The target is an HPt domain-containing protein from unclassified Elusimicrobiota: MIPGKGYPQSRVDIETLERLSEFGGKKVTIEMIRLFIAYTPNRLKECCDGFYAKNARAVEVAAHSLRSTCGQMGVFGMQKLAEEIEGAAETKSLDGLEPLVTRLVKEFDAVKLELEVKKMELEAGG

The starting design is a 63-residue minibinder: SASRSAMRAVIILFLAEVAPTDRSKRLVRELVRKVRKAEETGDEEDEEEARELLEEVFEELRQ

Predicted starting complex, target first:
């Protein structure tokens, strides 16, 4: 009876978001959420386009950016996926990466919803 | 503390990664300098200057 999926811990690490506020209050966290949501789709598109064009350098660059920003936002699941994609692209080995690239895009959909909820909560509480 | 400095570095690195224009990148580099100064001095005035510049960076990135 206990649902395991859909009720688990957040895909976004709350402690990380709370620490972002130490340097300027919750406005910093709100702004970083907005920027992450606004910029991540372009990096995901670059990663996807690079993969299907067999452009390992483009995949590596996009995945590196995603790994960095996801880690900074506490989005550790996406960070790990991006790290795996970056590592493979570094060696120009794109074989078998399609499931990871697809999963990265799908994971962002869920992460975006969580971040939008958190952003609204911060905006309302303030 | 070293923990607080590490988190400020995280914010700055994030902004550097998402900043698309030469102007925004210059503002982020200036922010780095102001944050380092504030950490070195511990002065409230330097902290406020860093915070004000951080707000300017966010405003620039809204474009």
């Amino acid at each position: 009876m206990i649902p395991g999926k859909g009720y688990p811990q957040s895909r976004v690490d709350i402690e990380t978001l709370e620490r972002l506020s130490e340097f300027g209050g919750k406005k910093v966290t709100i702004e970083m959420i907005r920027l992450f949501i606004a910029y991540t789709p372009n990096r995901l598109k670059e990663c996807c386009d690079g993969f299907y064009a067999k452009n390992a350098r483009a995949v590596e660059v996009a995945a590196h950016s995603l790994r960095s920003t996801c880690g900074q936002m506490g989005v550790f699941g996406m960070q790990k996926l991006a790290e795996e994609i970056e590592g493979a692209a570094e060696t120009k080995s794109l074989d078998g990466l399609e499931p990871l690239v697809t999963r990265l895009v799908k994971e962002f959909d869920a992460v975006k919803l969580e971040l939008e909820v958190k952003k609204m909560e911060l905006e309302a509480g303030g | 503390s070293a923990s607080r400095s590490a988190m400020r570095a995280v914010i700055i690195l994030f902004l550097a990664e998402v900043a698309p224009t030469d102007r925004s990148k210059r503002l982020v580099r200036e922010l780095v300098r102001k944050v380092r100064k504030a950490e070195e001095t511990g002065d409230e005035e330097d902290e406020e200057e860093a915070r004000e510049l951080l707000e300017e960076v966010f405003e620039e990135l809204r474009q």

The site is largely helical. The target's Leu20, Val28, Met32, Leu35, Phe36 and Met73, with Phe23 from a loop, form a nonpolar surface bordered by Lys27, Glu31, Arg34, Tyr39, Ser65, Thr69 and Gln72. The binder meets it mainly with its first and third helices.

All structures and binding effects here are computed predictions, not experimental measurements. Each variant adds several binder swaps to the current lead, initially the starting design, and is compared with it.

## Variant 1

Valine in place of Ile11, serine in place of Leu13, leucine in place of Val18 and aspartate in place of Pro20 are together predicted to strengthen binding. The longer Leu18 keeps the target's Tyr39 and also reaches its Leu35, a plausible source of the gain. Val11 gives up the target's Leu20, and Asp20 makes no steady contact. This variant becomes the current lead.

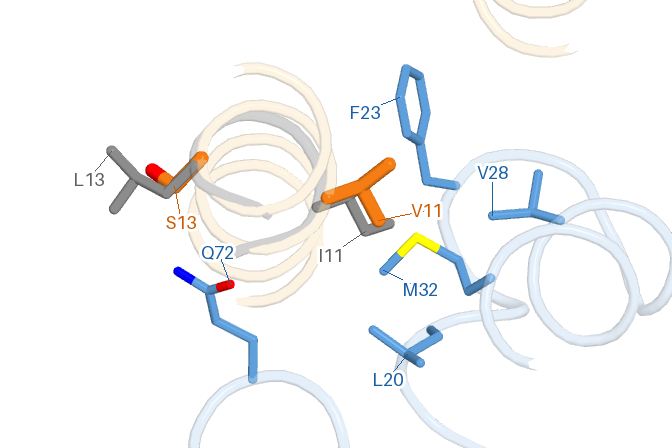
Valine in place of Ile11 and serine in place of Leu13 near the target's Leu20, Phe23, Val28, Met32 and Gln72, with old side chains gray, new ones orange and target residues blue. In every panel, a dashed line is a polar contact in that particular model; the discussion ignores those that don't recur across predictions.

## Variant 2

Histidine in place of Arg4, tryptophan in place of Val11 and methionine in place of Leu18 make a far poorer predicted binder. Trp11 touches the same target residues as valine, Phe23, Val28 and Met32, so its bulk finds no new partner and may crowd the interface. Met18 trades the target's Leu35 for Thr69.

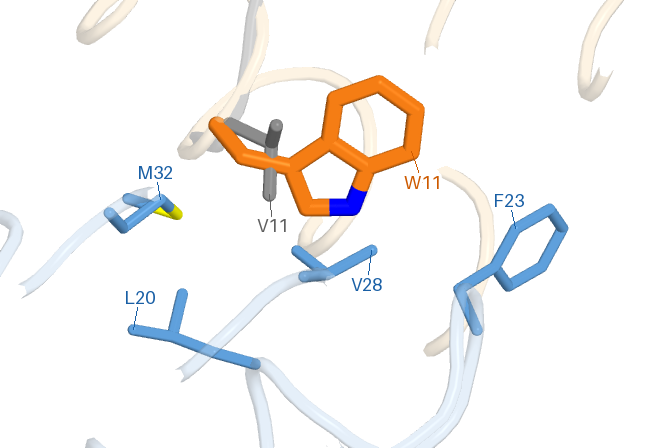
Tryptophan in place of Val11, with the target's Leu20, Phe23, Val28 and Met32.

## Variant 3

With alanine in place of Ser13, aspartate in place of Glu55 and valine in place of Phe58, the design is predicted to bind more weakly. Asp55 preserves the salt bridge to the target's Lys27. Val58, however, keeps the target's Glu31 but falls short of Val28 and Leu35, so lost nonpolar packing is the likelier cause.

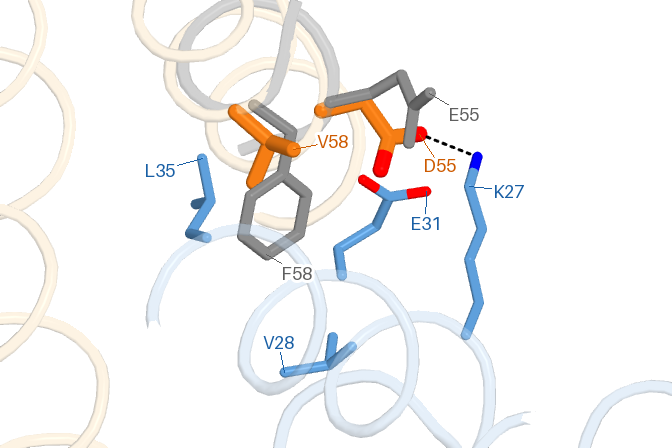
Valine in place of Phe58 and aspartate in place of Glu55, with the target's Lys27, Val28, Glu31 and Leu35.

## Variant 4

Tyrosine in place of Arg4, aspartate in place of Arg8 and tyrosine in place of Leu54 leave predicted binding about the same. Positions 8 and 54 still rest against the target's Phe23, and Tyr4 has no steady partner. This edge seems tolerant, even of a charge reversal, but the swaps are not kept.

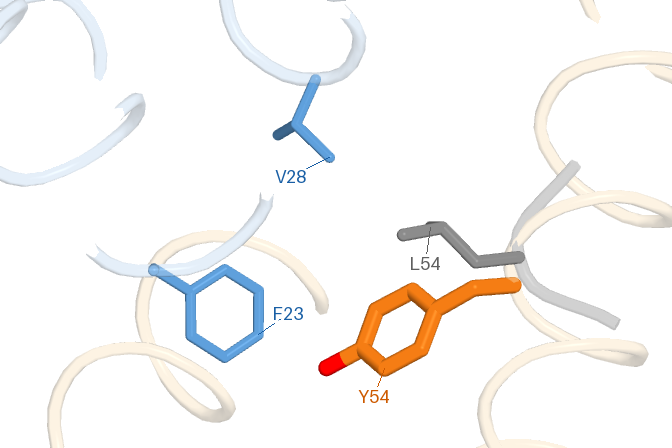
Tyrosine in place of Leu54, with the target's Phe23 and Val28.

## Variant 5

Leucine in place of Arg8, alanine in place of Val10 and phenylalanine in place of Leu61 are predicted to weaken binding. Leu8 and Phe61 merely repeat their predecessors' contacts. Ala10 only grazes the target's Gln72, and the binder's Val11 loses the target's Phe23 and Val28, suggesting a looser first helix.

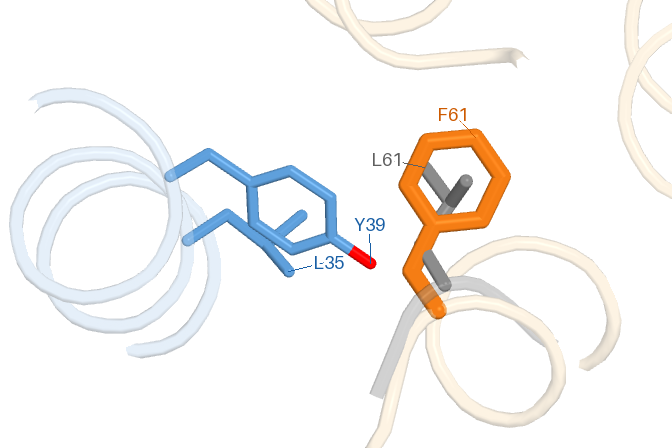
Phenylalanine in place of Leu61, with the target's Leu35 and Tyr39.

## Variant 6

Lysine in place of Arg4, isoleucine in place of Met7 and serine in place of Arg62 give a better predicted binder. Methionine lay against the target's Arg19, whereas Ile7 also covers Leu20 and Glu22. Ser62 gives up a salt bridge to the target's Glu31, but replaces a like-charge encounter with its Arg34 by a hydrogen bond. Either change could help, while Lys4 makes no steady contact. This variant becomes the current lead.

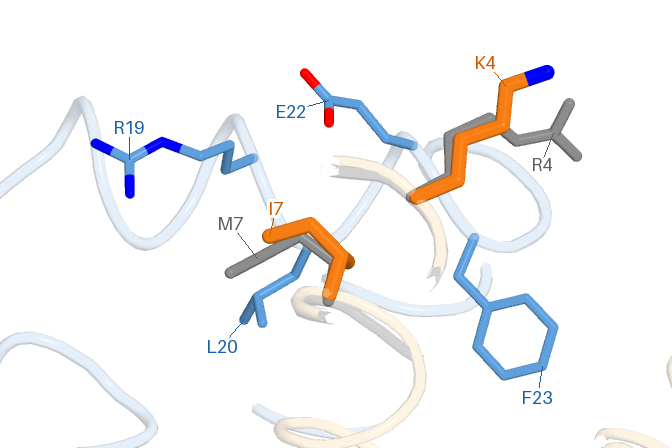
Isoleucine in place of Met7 and lysine in place of Arg4, with the target's Arg19, Leu20, Glu22 and Phe23.

## Variant 7

A variant with methionine in place of Arg8, valine in place of Ser13 and isoleucine in place of Phe58 is predicted to bind much more weakly. Ile58 retains the target's Glu31 but loses Val28, Met32 and Leu35, which Val13's new packing on the target's Gln72 evidently cannot offset. A branched aliphatic chain seems unable to span what the flat ring covers.

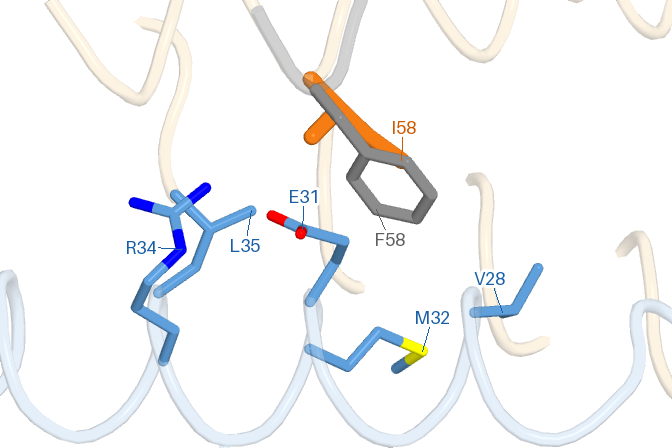
Isoleucine in place of Phe58, with the target's Val28, Glu31, Met32 and Leu35.

## Variant 8

Leucine in place of Val10, alanine in place of Val35, threonine in place of Glu55 and arginine in place of Phe58 greatly weaken predicted binding. Several contacts vanish together: Ala35 leaves the target's Phe23, Thr55 has no salt bridge to its Lys27, and Arg58 touches only its Glu31. A charged side chain is probably ill suited to the nonpolar patch that phenylalanine occupied.

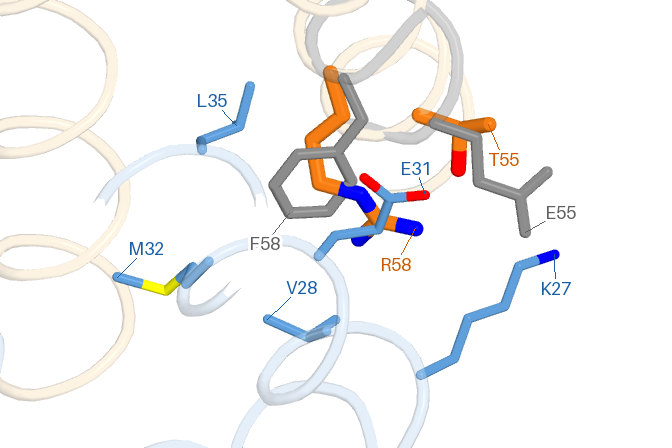
Arginine in place of Phe58 and threonine in place of Glu55, with the target's Lys27, Val28, Glu31, Met32 and Leu35.

## Variant 9

Isoleucine in place of Phe14, glutamine in place of Leu18, leucine in place of Val35 and valine in place of Leu61 yield a far poorer predicted binder. The complex cannot be modelled reliably, so the new contacts are unknown. In the current lead, Phe14 sits among the target's Met32, Leu35, Phe36, Thr69, Gln72 and Met73, making its removal a natural suspect.

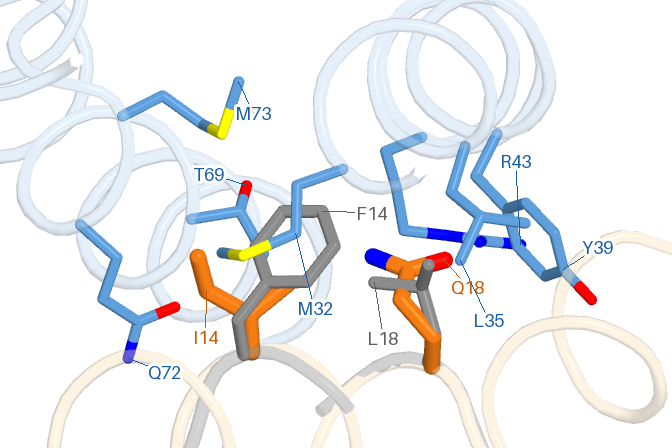
Isoleucine in place of Phe14 and glutamine in place of Leu18, laid onto the current lead's pose near the target's Met32, Leu35, Tyr39, Thr69 and Met73.

## Variant 10

Predicted binding weakens with histidine in place of Glu17, glutamate in place of Arg51 and alanine in place of Val57. Glu17 accepts a hydrogen bond from the target's Ser65, whereas His17 leaves that residue and bonds to Ser68. The other swapped residues make no steady contact. A new salt bridge from the binder's Asp20 to the target's Arg43 does not rescue the variant.

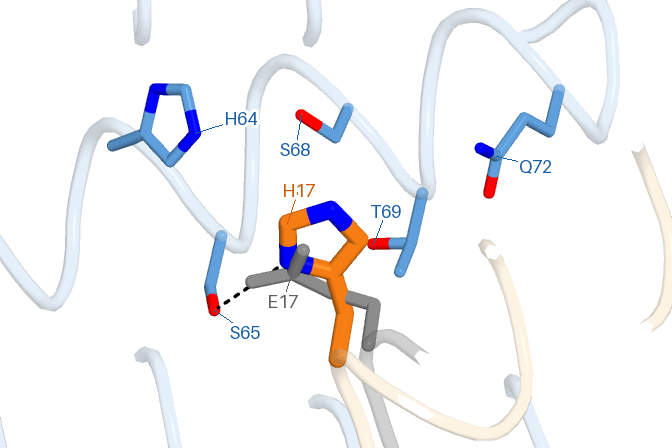
Histidine in place of Glu17, with the target's Ser65, Ser68 and Thr69.

## Variant 11

Glycine in place of Ser13, leucine in place of Phe14 and leucine in place of Phe58 are predicted to weaken binding sharply. No dependable binding arrangement emerges. Losing both rings while adding a helix-destabilizing glycine could explain this, though the effects cannot be separated.

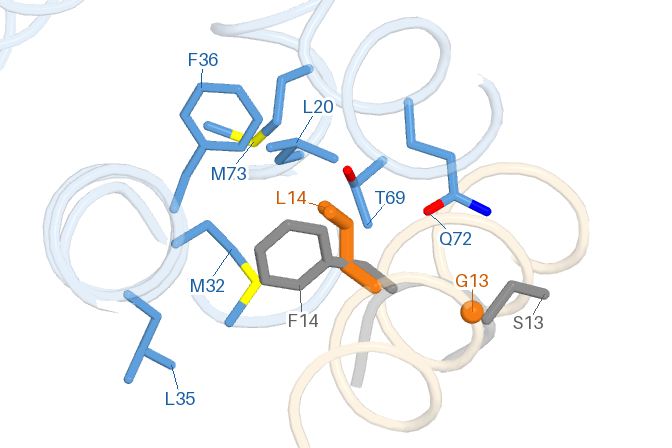
Leucine in place of Phe14 and glycine in place of Ser13, with the target's Met32, Leu35, Phe36, Gln72 and Met73.

## Variant 12

Methionine in place of Ser13, isoleucine in place of Phe14 and phenylalanine in place of Leu61 produce a much poorer predicted binder. Ile14 loses the target's Leu35, Phe36 and Thr69, along with a backbone hydrogen bond to its Gln72. Met13 and Phe61 add packing at the margins, apparently too little to make up for an underfilled pocket.

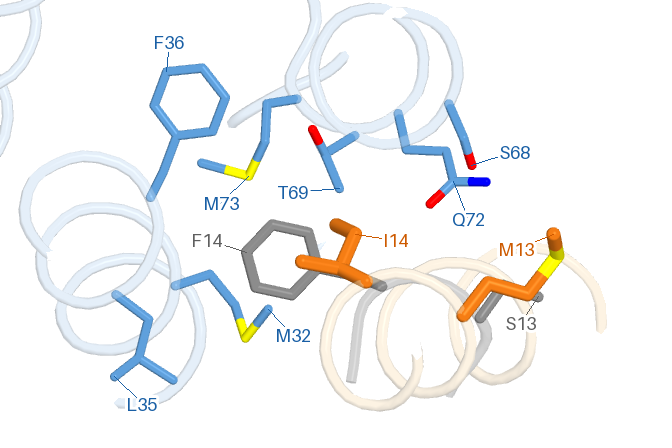
Isoleucine in place of Phe14 and methionine in place of Ser13, with the target's Met32, Leu35, Phe36, Thr69 and Gln72.

## Variant 13

With leucine in place of Arg8, isoleucine in place of Leu18 and asparagine in place of Ser62, the design is predicted to bind more weakly. Asn62 hydrogen-bonds to the target's Glu31 as well as Arg34, but Ile18 loses its Leu35 and the binder's Val11 loses its Phe23. The nonpolar losses may outweigh the extra polar bond.

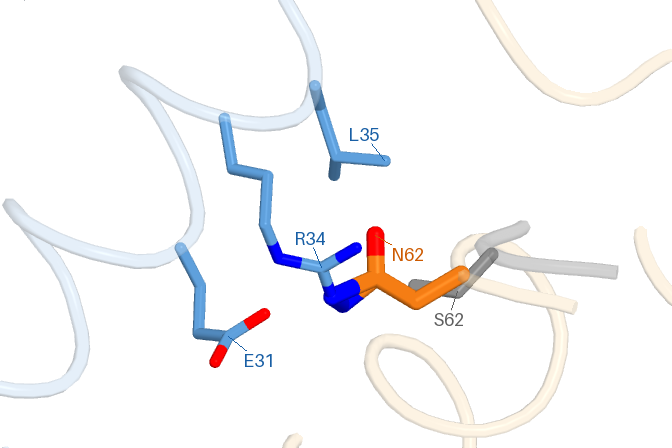
Asparagine in place of Ser62, with the target's Glu31, Arg34 and Leu35.

## Variant 14

Methionine in place of Ile7, serine in place of Val10 and tyrosine in place of Phe14 make a far poorer predicted binder. Tyr14 gains a hydrogen bond to the backbone of the target's Phe36, but loses Leu35 and the backbone bond to Gln72, perhaps shifting to accommodate its hydroxyl. Met7 gives up the target's Leu20 and Glu22, and Ser10 exchanges packing on its Gln72 for a hydrogen bond.

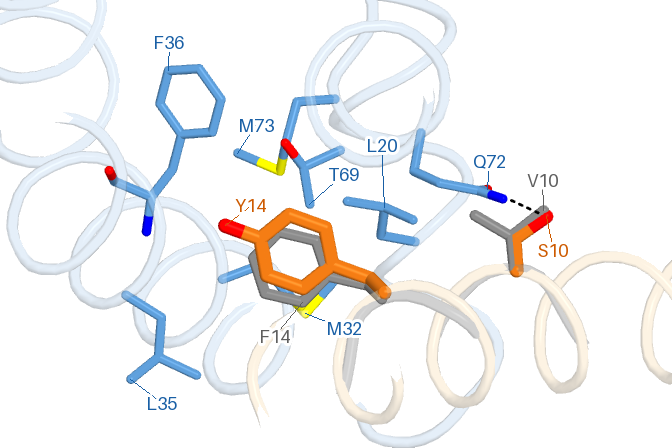
Tyrosine in place of Phe14 and serine in place of Val10, with the target's Met32, Leu35, Phe36 and Gln72.

## Variant 15

Lysine in place of Leu15, lysine in place of Glu17, phenylalanine in place of Leu18 and aspartate in place of Leu54 greatly weaken predicted binding. Phe18 touches more of the target, but Lys17 loses the hydrogen bond to its Ser65. Asp54 leaves the target's Phe23 and lies near its Glu31, where repulsion is likely, and the binder's Phe58 slips off the target's Val28 and Met32.

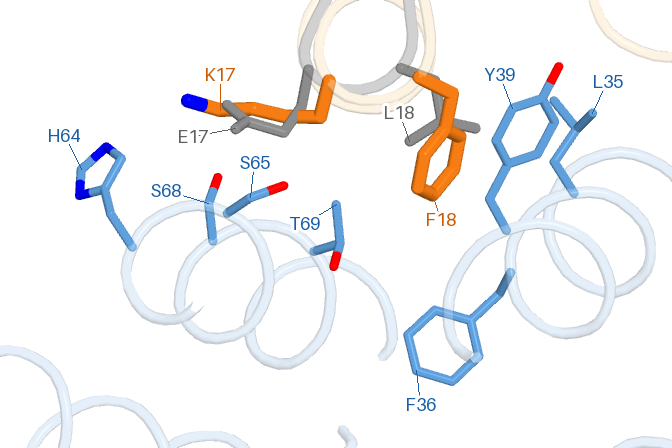
Lysine in place of Glu17 and phenylalanine in place of Leu18, with the target's Leu35, Phe36, Tyr39, Ser65 and Thr69.

## Variant 16

A design with leucine in place of Arg8, histidine in place of Glu17 and isoleucine in place of Leu18 is predicted to bind far more weakly. Ile18 again misses the target's Leu35, and His17 forms no hydrogen bond to its Ser65 or Ser68. Variant 13 shares the swaps at 8 and 18 and suffers less, which points toward His17, although position 62 also differs.

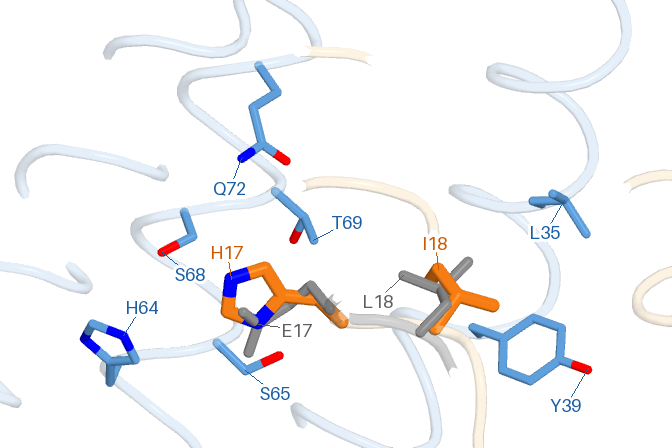
Histidine in place of Glu17 and isoleucine in place of Leu18, with the target's Leu35, Tyr39, Ser65 and Ser68.

## Variant 17

Threonine in place of Val10, methionine in place of Val11, histidine in place of Glu17 and glutamine in place of Ser62 give a much poorer predicted binder. Met11 loses the target's Val28, His17 bonds to its Ser68 instead of Ser65, and Gln62 moves its hydrogen bond from the target's Arg34 to Glu31. No single swap can be blamed.

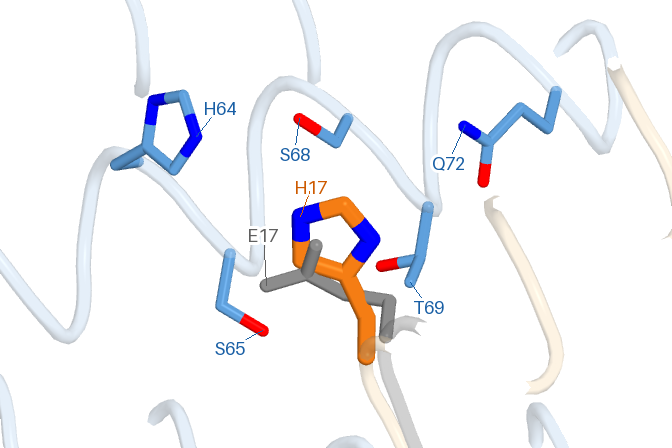
Histidine in place of Glu17, with the target's Ser65, Ser68 and Thr69.

## What the target wants

The best design is variant 6, which carries the swaps of variant 1 and is predicted to bind far more tightly than the start, with a confidently modelled interface.

Its sequence is: SASKSAIRAVVISFLAELADTDRSKRLVRELVRKVRKAEETGDEEDEEEARELLEEVFEELSQ

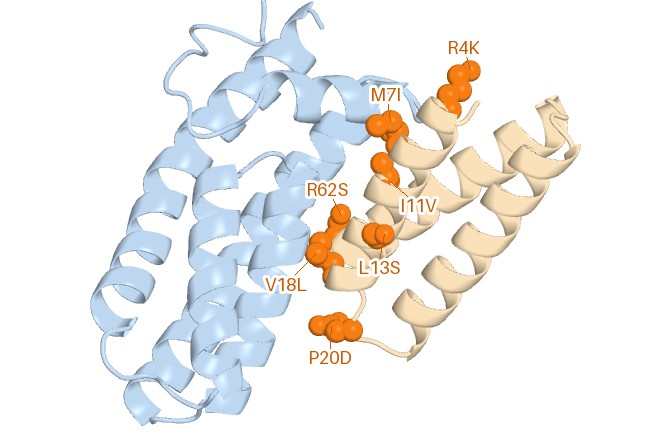
The whole final complex, with the target pale blue, the binder pale orange and side chains that differ from the start as orange spheres.

Because swaps came in groups, each preference is an inference. The predictions favor phenylalanine at binder positions 14 and 58, the first in the pocket around the target's Met32, Phe36 and Met73, the second across its Val28, Met32 and Leu35. Around these rings they favor moderate aliphatic side chains: Ile7 on the target's Leu20, Val10 on its Gln72, Val11 on its Phe23 and Val28, and Leu18 and Leu61 on its Leu35.

At the polar rim, they favor Glu17 for the target's Ser65, an acid at position 55 for its Lys27, and a small, neutral Ser62 beside its Arg34. Position 4 appears to matter little. The predictions argue against replacing either phenylalanine, even with tyrosine at 14, and against tryptophan or methionine at 11, histidine or lysine at 17, and like charges near the target's Glu31 or Arg34.